How a designed antibody meets a bacterial GIY-YIG domain

A tryptophan sits in a loop near the end of this target's chain, a broad aromatic surface between a glycine and a tyrosine. What should an antibody put against it, and what should surround that contact? The target is a GIY-YIG domain-containing protein from bacteria. The binder is an antibody Fv, a VH paired with a VL. Every pose and every verdict here is computed from a modelled interface, and none has been measured.

Target: MSYWVYIITNRPHGTLYVGVTGELERRIWQHKTGALEGFSKRYALKRLVHFEQFREVTSAIDREKRIKGWLRQKKIDLITRTNPLWRDLSEGWYGDKAGP
Starting design: VH: QVQLVQSGAEVKKPGASVKVSCKASGYDFSILFMHWVRQAPGQGLEWMGTINIEFGGTNYAQKFQGRVSMTRDTSTSTVYMELSSLRYEDTAVYYCAREGFFPLDEDGGYTPQAFAYWGQGTLVTVSS VL: QSVLTQPASVSGSPGQSITISCTGTSSDVRLLEGMSWYQQHPGKAPKLMIYEVSKRASGVSSRFSGSKSGNTASLTISGLQAEDEADYYCFSYGEGNRVVFGGGTKLTVL

This is the structural model for those sequences.
Amino acid sequence: MSYWVYIITNRPHGTLYVGVTGELERRIWQHKTGALEGFSKRYALKRLVHFEQFREVTSAIDREKRIKGWLRQKKIDLITRTNPLWRDLSEGWYGDKAGP
Amino acid sequence: QVQLVQSGAEVKKPGASVKVSCKASGYDFSILFMHWVRQAPGQGLEWMGTINIEFGGTNYAQKFQGRVSMTRDTSTSTVYMELSSLRYEDTAVYYCAREGFFPLDEDGGYTPQAFAYWGQGTLVTVSS
Amino acid sequence: QSVLTQPASVSGSPGQSITISCTGTSSDVRLLEGMSWYQQHPGKAPKLMIYEVSKRASGVSSRFSGSKSGNTASLTISGLQAEDEADYYCFSYGEGNRVVFGGGTKLTVL
């Protein structure tokens, strides 16, 4: 079983959302299709710019809480360090015919 | 231990198609993608494309658009690469490969990077 | 189009240190931030040696080290041994989540 901490945005250096899930690919699809109510839908946060995998759920939850508590610039620094071009890391995941 | 085992060598005529399999086994984190890389005799490594294991989405190198098809069978943990309209220059060893998951920071999680796991390679010879 | 350029060949004597370069274009300097290096002996699959510019993969000798400066990454092999004779490739992710390999460098141990 794997757990994922992830960051999504609407544009490079845009509005950020930090989440945790047991099913990363399904969760990102839900964000892209607007299937989840709340903050991420209101700001159309559909670009995956960062993700990390954990074996232990408690470690993932702790990491998510820590990142959420960071100042915005520190979140930006994390994203830029691992994804300097702020690419949508989920590009190509779903293809023309694939979906959750 | 992660293992990638590929199907055996093939000899094909120009204009034919070839389908190479890559079976994954062993303990690991979630597998997101499988990549295919080929190497013609005496030449360098050439990335062909990637398939998303769970959803089947593909991303092909421009050179192979229209001739390559990557599929998967999640029930057998097997990925396939099919190359059609074969030419003599398609003679190569074809590898499947996937990322390793490496620690980001002391308290961070694991991120996929680099091709840590490779199949043994499958020689495809295109000959009259 | 992203390109990683390596010299076609390098050579060294046993015991020496050698360096293999991998240069991105100036527009692709960021390609080097997640770069990795692979060793390949004839007839074998490539083996991951260095990831994230300078981190050694498990079981890789400390004689192998990686670094970068500007738009050039470097693989350095110290205490050169006959078994180090192989082809070496640099690697990075590029635009559109595509993969970019360098052209490869043949290391000869004389």

Residues are numbered sequentially along each chain. The tryptophan is target W93. In the starting model, VH F33 (CDR-H1) and VH N52 (CDR-H2) touch it, and N52 also hydrogen-bonds to target E25. CDR-H3 runs beside the target strand F51, E52 and Q53, with VH D105 and D107 facing the target arginines R81, R63 and R66. On the other side, VL N97 (CDR-L3) hydrogen-bonds around target R87. This design is the first template, and each trial changes two residues of the current one.

What if the two residues on W93 become aliphatic, with VH F33I and N52V together? Result: the pair is predicted to be strongly damaging, and the template stays. The binder settles in a different pose. I33 only grazes target V20, E64 and K68, while V52 lies against V20 and I61, so both have left W93. A likely reason is that small aliphatic side chains offer the tryptophan too little surface.

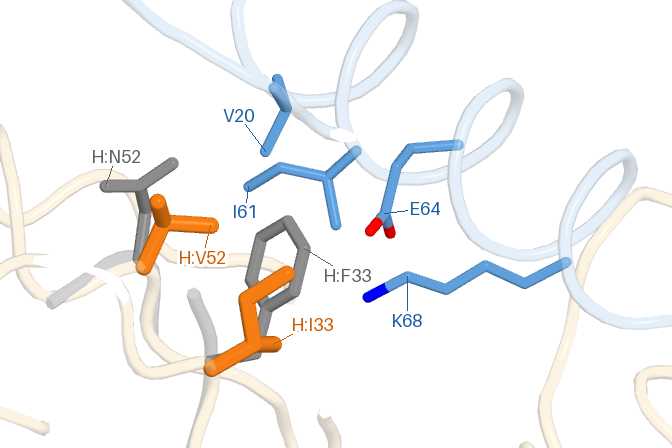
VH N52V and F33I, with the old binder laid onto the new pose: old side chains gray, new ones orange, target V20, I61, E64 and K68 blue. The close-ups each come from a single predicted structure, whose polar contacts are dashed; only those that persist from model to model count as bonds in the text.

Next, VH F29L in CDR-H1 and G108Y in CDR-H3. Does a smaller residue at one end and a larger one at the other suit the site? Result: this variant ranks far lower, so the template is kept. F29 had rested on target Q53 and R55, and L29 holds nothing steadily. Y108 now presses on F54, but the neighbouring G109 loses its backbone hydrogen bond to E52. Perhaps the bulky tyrosine disturbs the loop, though the pair cannot be separated here.

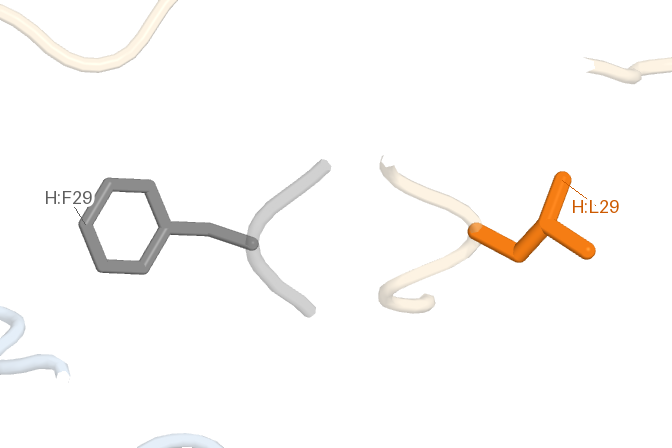
VH F29L, with the old binder laid onto the new pose; no target residue is close enough to be drawn.

Can CDR-H3 do without an acid and an aromatic, through VH D105I and Y110S? Result: the predicted effect is strongly negative, and the template does not change. D105 had formed a salt bridge with target R81, and Y110 a backbone-to-backbone hydrogen bond with Q53. The model cannot place the variant reliably, so its new contacts are unknown. Isoleucine has no charge to offer R81, which may be part of the cost.

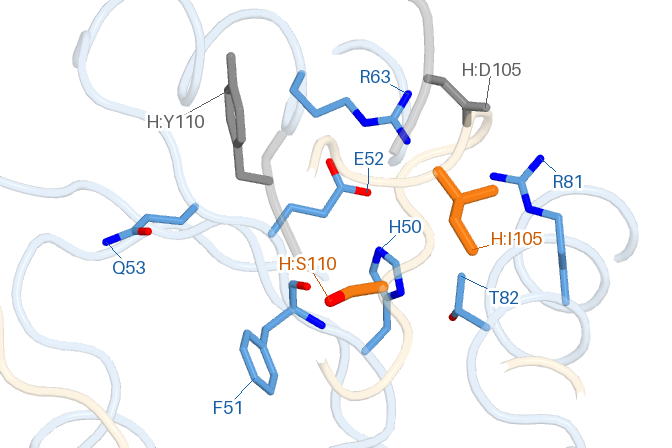
VH Y110S and D105I, with the variant laid onto the earlier pose, near target H50, F51, E52, Q53, R63, R81 and T82.

Now a gentler pair: VH D107E, which keeps the acid but lengthens it, and VL R30G in CDR-L1. Does either matter? Result: the changes are predicted to be tolerated, ranking about level, and the template is retained. D107 had bridged R63 and R66, while E107 keeps only R66. G30 gives up most of R30's contact with P84, but VL E52 gains a salt bridge with R81. Keeping the negative charge probably limits the loss.

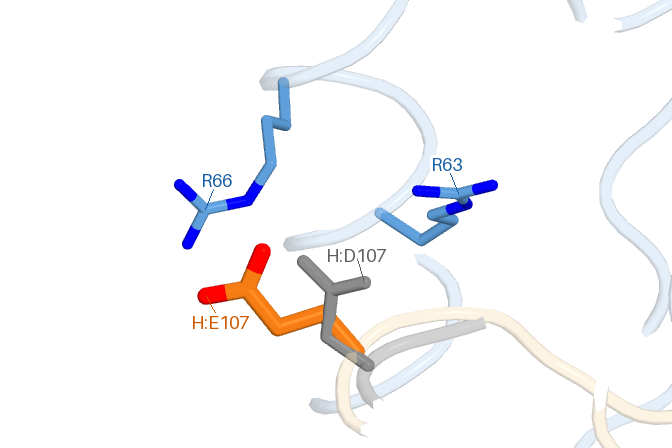
VH D107E beside target R63 and R66.

What does an aromatic do over the tryptophan loop, with VH N52Y alongside T111V in CDR-H3? Result: the pair is expected to help, by a plain margin, and becomes the new template. N52 had bonded to E25 and touched W93. Y52 lies against G92 and W93, and its side chain hydrogen-bonds to the backbone of E91. V111 meets E52 much as T111 did. There are losses too, including F33's contact with W93 and D105's salt bridge with R81. The larger aromatic surface on the loop is the likelier gain, but the two changes came together.

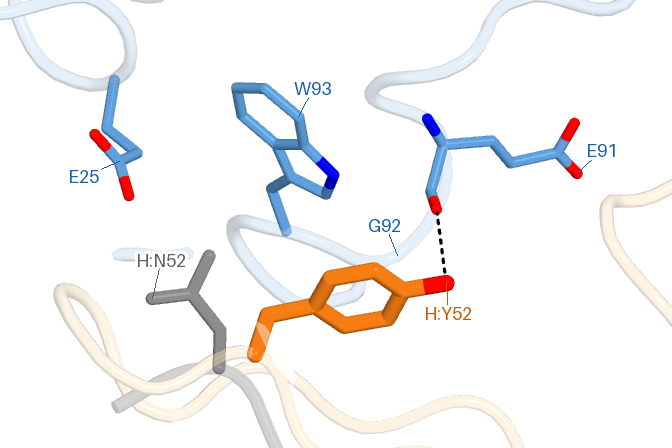
VH N52Y beside target E25, E91, G92 and W93.

With Y52 and V111 in place, how do VH Y110I and VL Y93R (CDR-L3) fare? Result: the variant ranks far lower, and the template holds. I110 keeps the backbone hydrogen bond with Q53 and even adds side-chain contact, so the contacts at that position do not explain the drop. Y93 had rested on target R87, and R93 puts a second positive charge there, so repulsion may contribute. Y52 also loses its bond to E91.

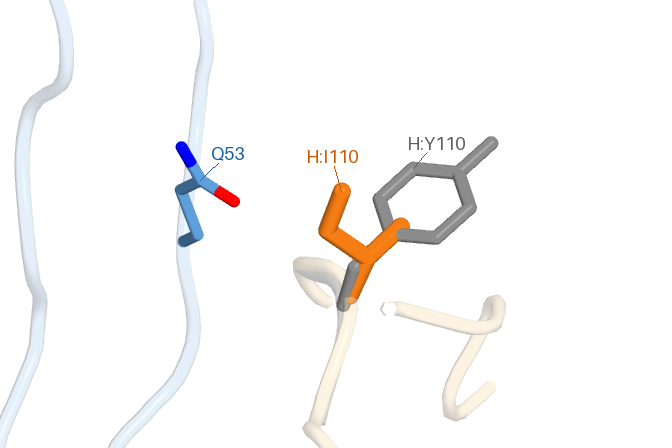
VH Y110I beside target Q53.

Suppose CDR-H3 gives up two hydrophobic side chains, through VH F101G and L104H. What follows? Result: a large negative effect is predicted, and the template stays put. F101 had covered target W4 and Q53, and L104 had touched E52 and R81. The variant has no trustworthy pose, so what replaces these contacts is unknown. Losing the phenylalanine's whole side chain plausibly hurts, but histidine's share is unclear.

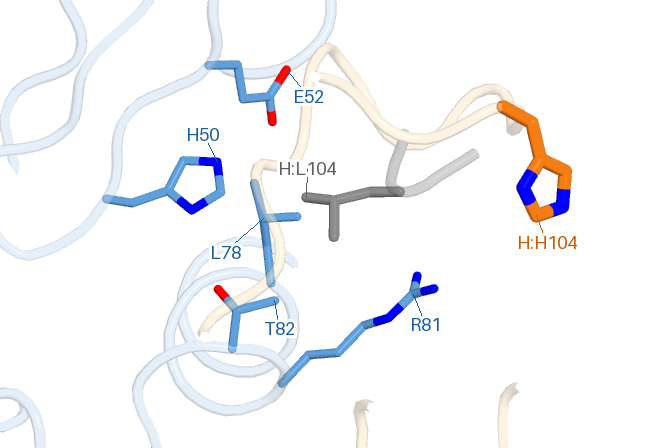
VH L104H, with the variant laid onto the earlier pose, near target H50, E52, L78, R81 and T82.

What about VH L104N with G109I, a polar residue for a greasy one and a branched side chain for none? Result: the pair is predicted to be very damaging, and the template is unchanged. L104 had met E52 and R81, and G109's backbone had bonded to E52. Again the modelled placement is too uncertain to read. Isoleucine's bulk may crowd a spot that had held only glycine.

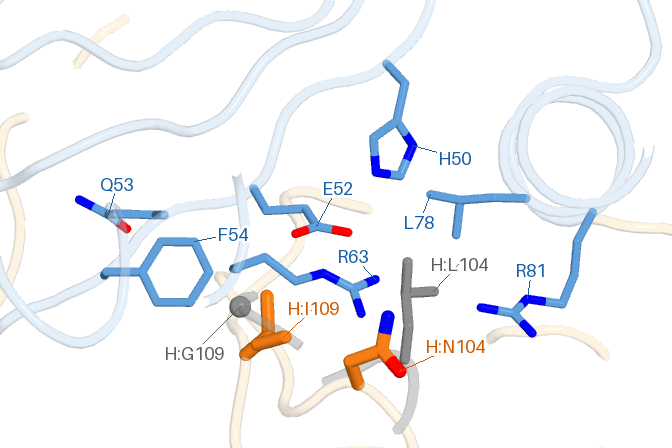
VH G109I and L104N near target H50, E52, Q53, F54, R63, L78 and R81.

Could a positive charge near E25 outdo the tyrosine, with VH Y52R and VL R30G? Result: the variant ranks lower, plainly though not drastically, and the template remains. R52 does form a salt bridge with E25 and still touches W93. F33 returns to W93 and D105 to R81, but VH T58 loses its backbone hydrogen bond with G92. Arginine has no aromatic ring to set against the loop, which may outweigh the added charge pairing.

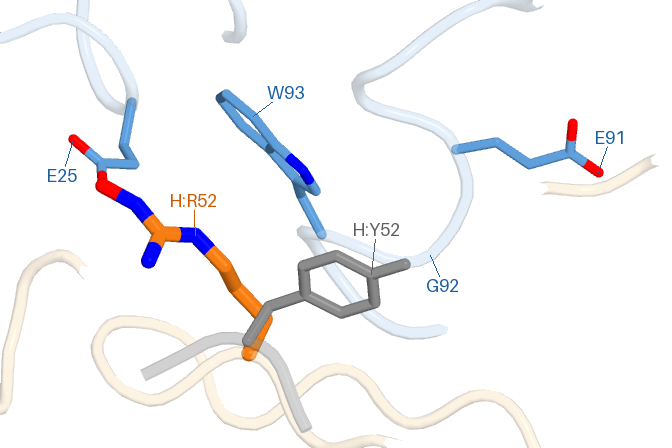
VH Y52R beside target E25, E91, G92 and W93.

Does the tyrosine need its hydroxyl? VH Y52F removes it, while L32N makes CDR-H1 more polar. Result: the two together are expected to hurt badly, and the template carries on. L32 had sat against W4, E25 and F51, where asparagine is a poor match for the aromatic neighbours. The variant's pose is not dependable, and F52 was not tried alone, so the hydroxyl question stays open.

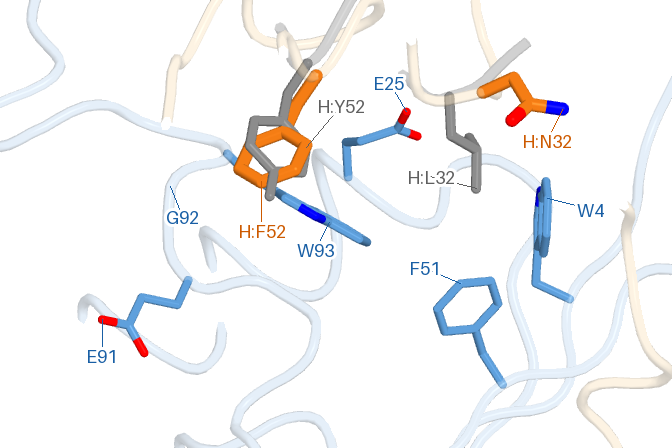
VH Y52F and L32N, with the variant laid onto the earlier pose, near target W4, E25, F51, E91, G92 and W93.

Here VH F29L returns, paired with VL E33R in CDR-L1. What does the template make of it? Result: the ranking hardly moves, the pair counts as tolerated, and the template is kept. L29 touches Q53, and R33 touches T80 and P84 where E33 had touched P84. VH D28 gains a salt bridge with R55, while Y52 loses its bond to E91. Both positions appear to sit where the site is forgiving.

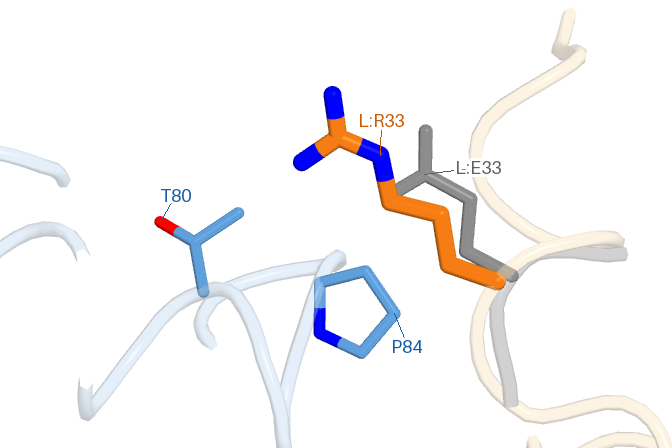
VL E33R beside target T80 and P84.

What if G109 becomes leucine, with VH D28H in CDR-H1? Result: the predicted effect is strongly negative, and the template stands. Position 28 has no steady contact before or after. L109 trades the bond to E52 for a backbone one with Q53, the pose shifts, and both T58's bond to G92 and L104's contacts with R81 disappear. The added side chain may be forcing that shift.

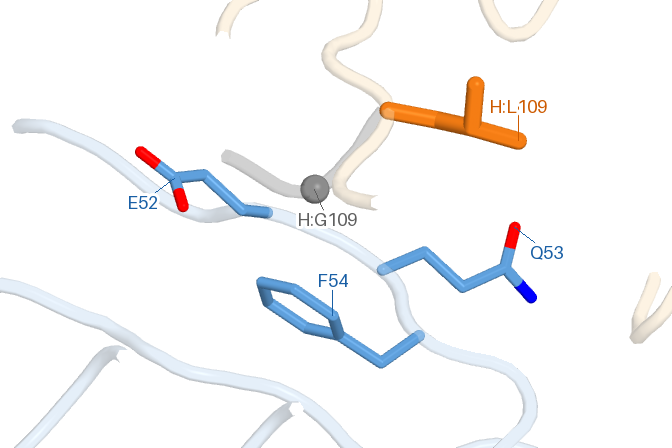
VH G109L beside target E52, Q53 and F54.

Take the tyrosine away entirely with VH Y52G, and bring back D107E. What now? Result: this variant falls far down the ranking, and the template is not replaced. Glycine has no side chain to cover G92 and W93. The pose is unreliable, but D107E was tolerated earlier, in a different template, so suspicion falls more on G52.

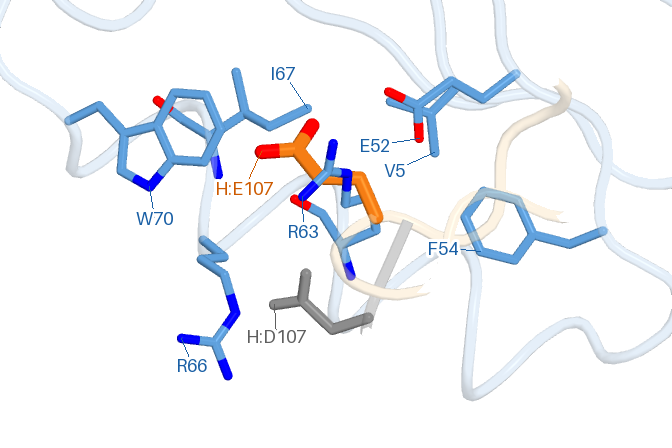
VH D107E, with the variant laid onto the earlier pose, near target V5, E52, F54, R63, R66, I67 and W70.

Must position 107 be charged? VH D107Q keeps it polar but neutral, and G108L comes with it. Result: the pair is predicted to be severely damaging, so the template persists. D107 had bridged R63 and R66, and glutamine cannot form a salt bridge. That loss may matter, but so may the leucine's bulk, and no dependable pose helps to divide the blame.

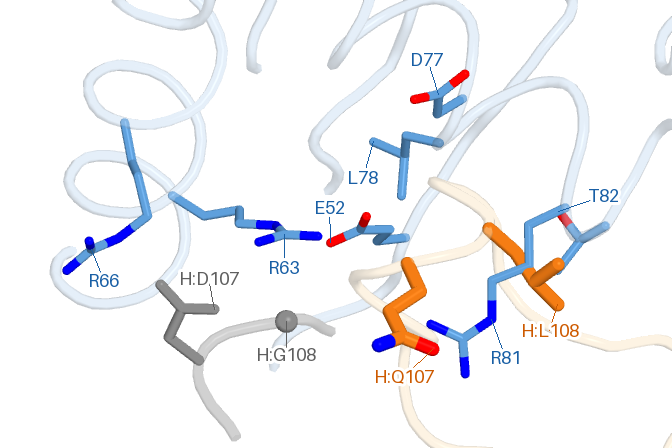
VH D107Q and G108L, with the variant laid onto the earlier pose, near target E52, R63, R66, D77, L78, R81 and T82.

Will a plain hydrophobic residue do at position 52, with VH Y52L and Y110M? Result: the variant ranks far below the template, which continues. L52 still touches W93 but leaves G92 and the E91 bond. M110 keeps its backbone hydrogen bond with Q53, so that contact again explains nothing. Leucine, without an aromatic ring, is probably a weaker partner for the loop.

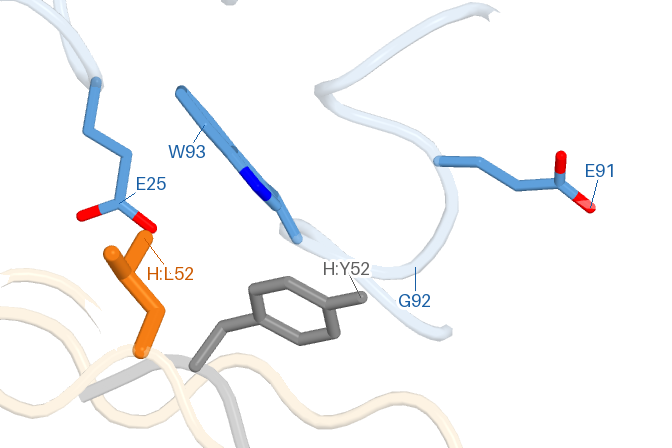
VH Y52L beside target E25, E91, G92 and W93.

VH E54, in CDR-H2, lies against target E25, acid against acid. What does the shorter acid do, in E54D with VL R30G? Result: a large loss is predicted, and the template survives. D54 ends up by target H13 instead, the pose shifts, and T58 loses its bond to G92. Aspartate keeps the negative charge with less reach, which may suit E25 no better.

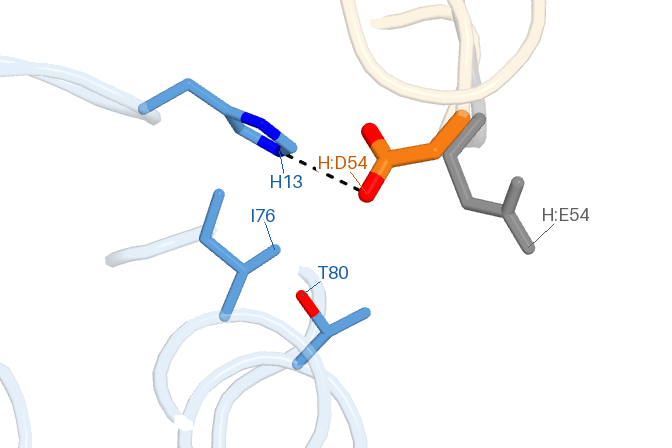
VH E54D, with the old binder laid onto the new pose, near target H13, I76 and T80.

And if the charge goes but the polarity stays, in VH E54N with VL G34V in CDR-L1? Result: the pair is predicted to be advantageous, by a plain margin, and becomes the template. N54 hydrogen-bonds to E25 and still lies against it. V34 reaches T82 and P84, which G34 had not, and F33 regains W93. Removing a like charge beside E25 is a reasonable explanation, though V34 may share the credit.

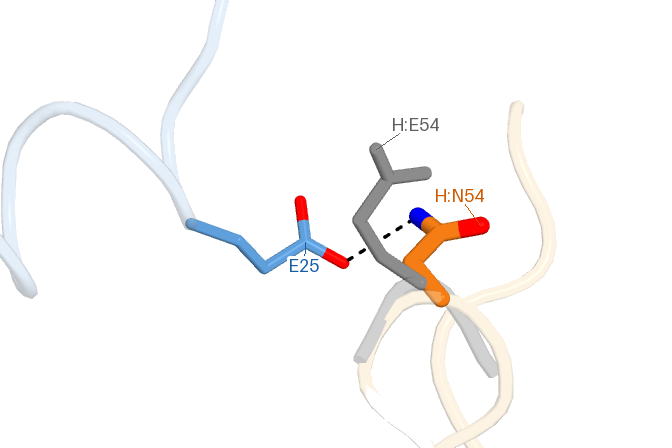
VH E54N beside target E25.

That template is the overall best, predicted to rank far above the starting design. It carries VH N52Y, E54N and T111V, and VL G34V.

Final design: VH: QVQLVQSGAEVKKPGASVKVSCKASGYDFSILFMHWVRQAPGQGLEWMGTIYINFGGTNYAQKFQGRVSMTRDTSTSTVYMELSSLRYEDTAVYYCAREGFFPLDEDGGYVPQAFAYWGQGTLVTVSS VL: QSVLTQPASVSGSPGQSITISCTGTSSDVRLLEVMSWYQQHPGKAPKLMIYEVSKRASGVSSRFSGSKSGNTASLTISGLQAEDEADYYCFSYGEGNRVVFGGGTKLTVL

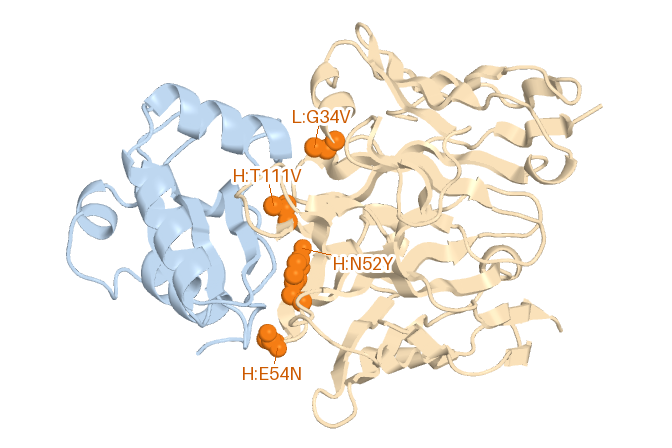
The whole final complex, target pale blue and binder pale orange, with the side chains that differ from the start as orange spheres.

What, then, does this target want from a binder? Around W93, the predictions favor a tyrosine at VH 52. Valine, arginine, leucine, glycine and phenylalanine all came out behind the template, though always with a second change. The hydrogen bond to E91 is not clearly essential, since it is absent from the final model. Keep VH F33 nearby, and beside E25 prefer the neutral, polar N54 to an acid.

Along the F51 to Q53 strand, the predictions favor hydrophobic side chains at VH L32, F101 and L104. They also favor glycine at 108 and 109, where every larger residue tried was in a poorly ranked pair. Keep Y110 too, although its contacts do not show why. Facing R63, R66 and R81, hold acids at VH 107 and 105. Glutamate seems acceptable at 107, while neutral replacements at either position appeared only in losing pairs.

The VL edge looks more forgiving. R30G and E33R each appeared in a tolerated pair, and V34 adds contact with T82 and P84. Near R87, an added positive charge is best avoided, though Y93R was tried only alongside another change.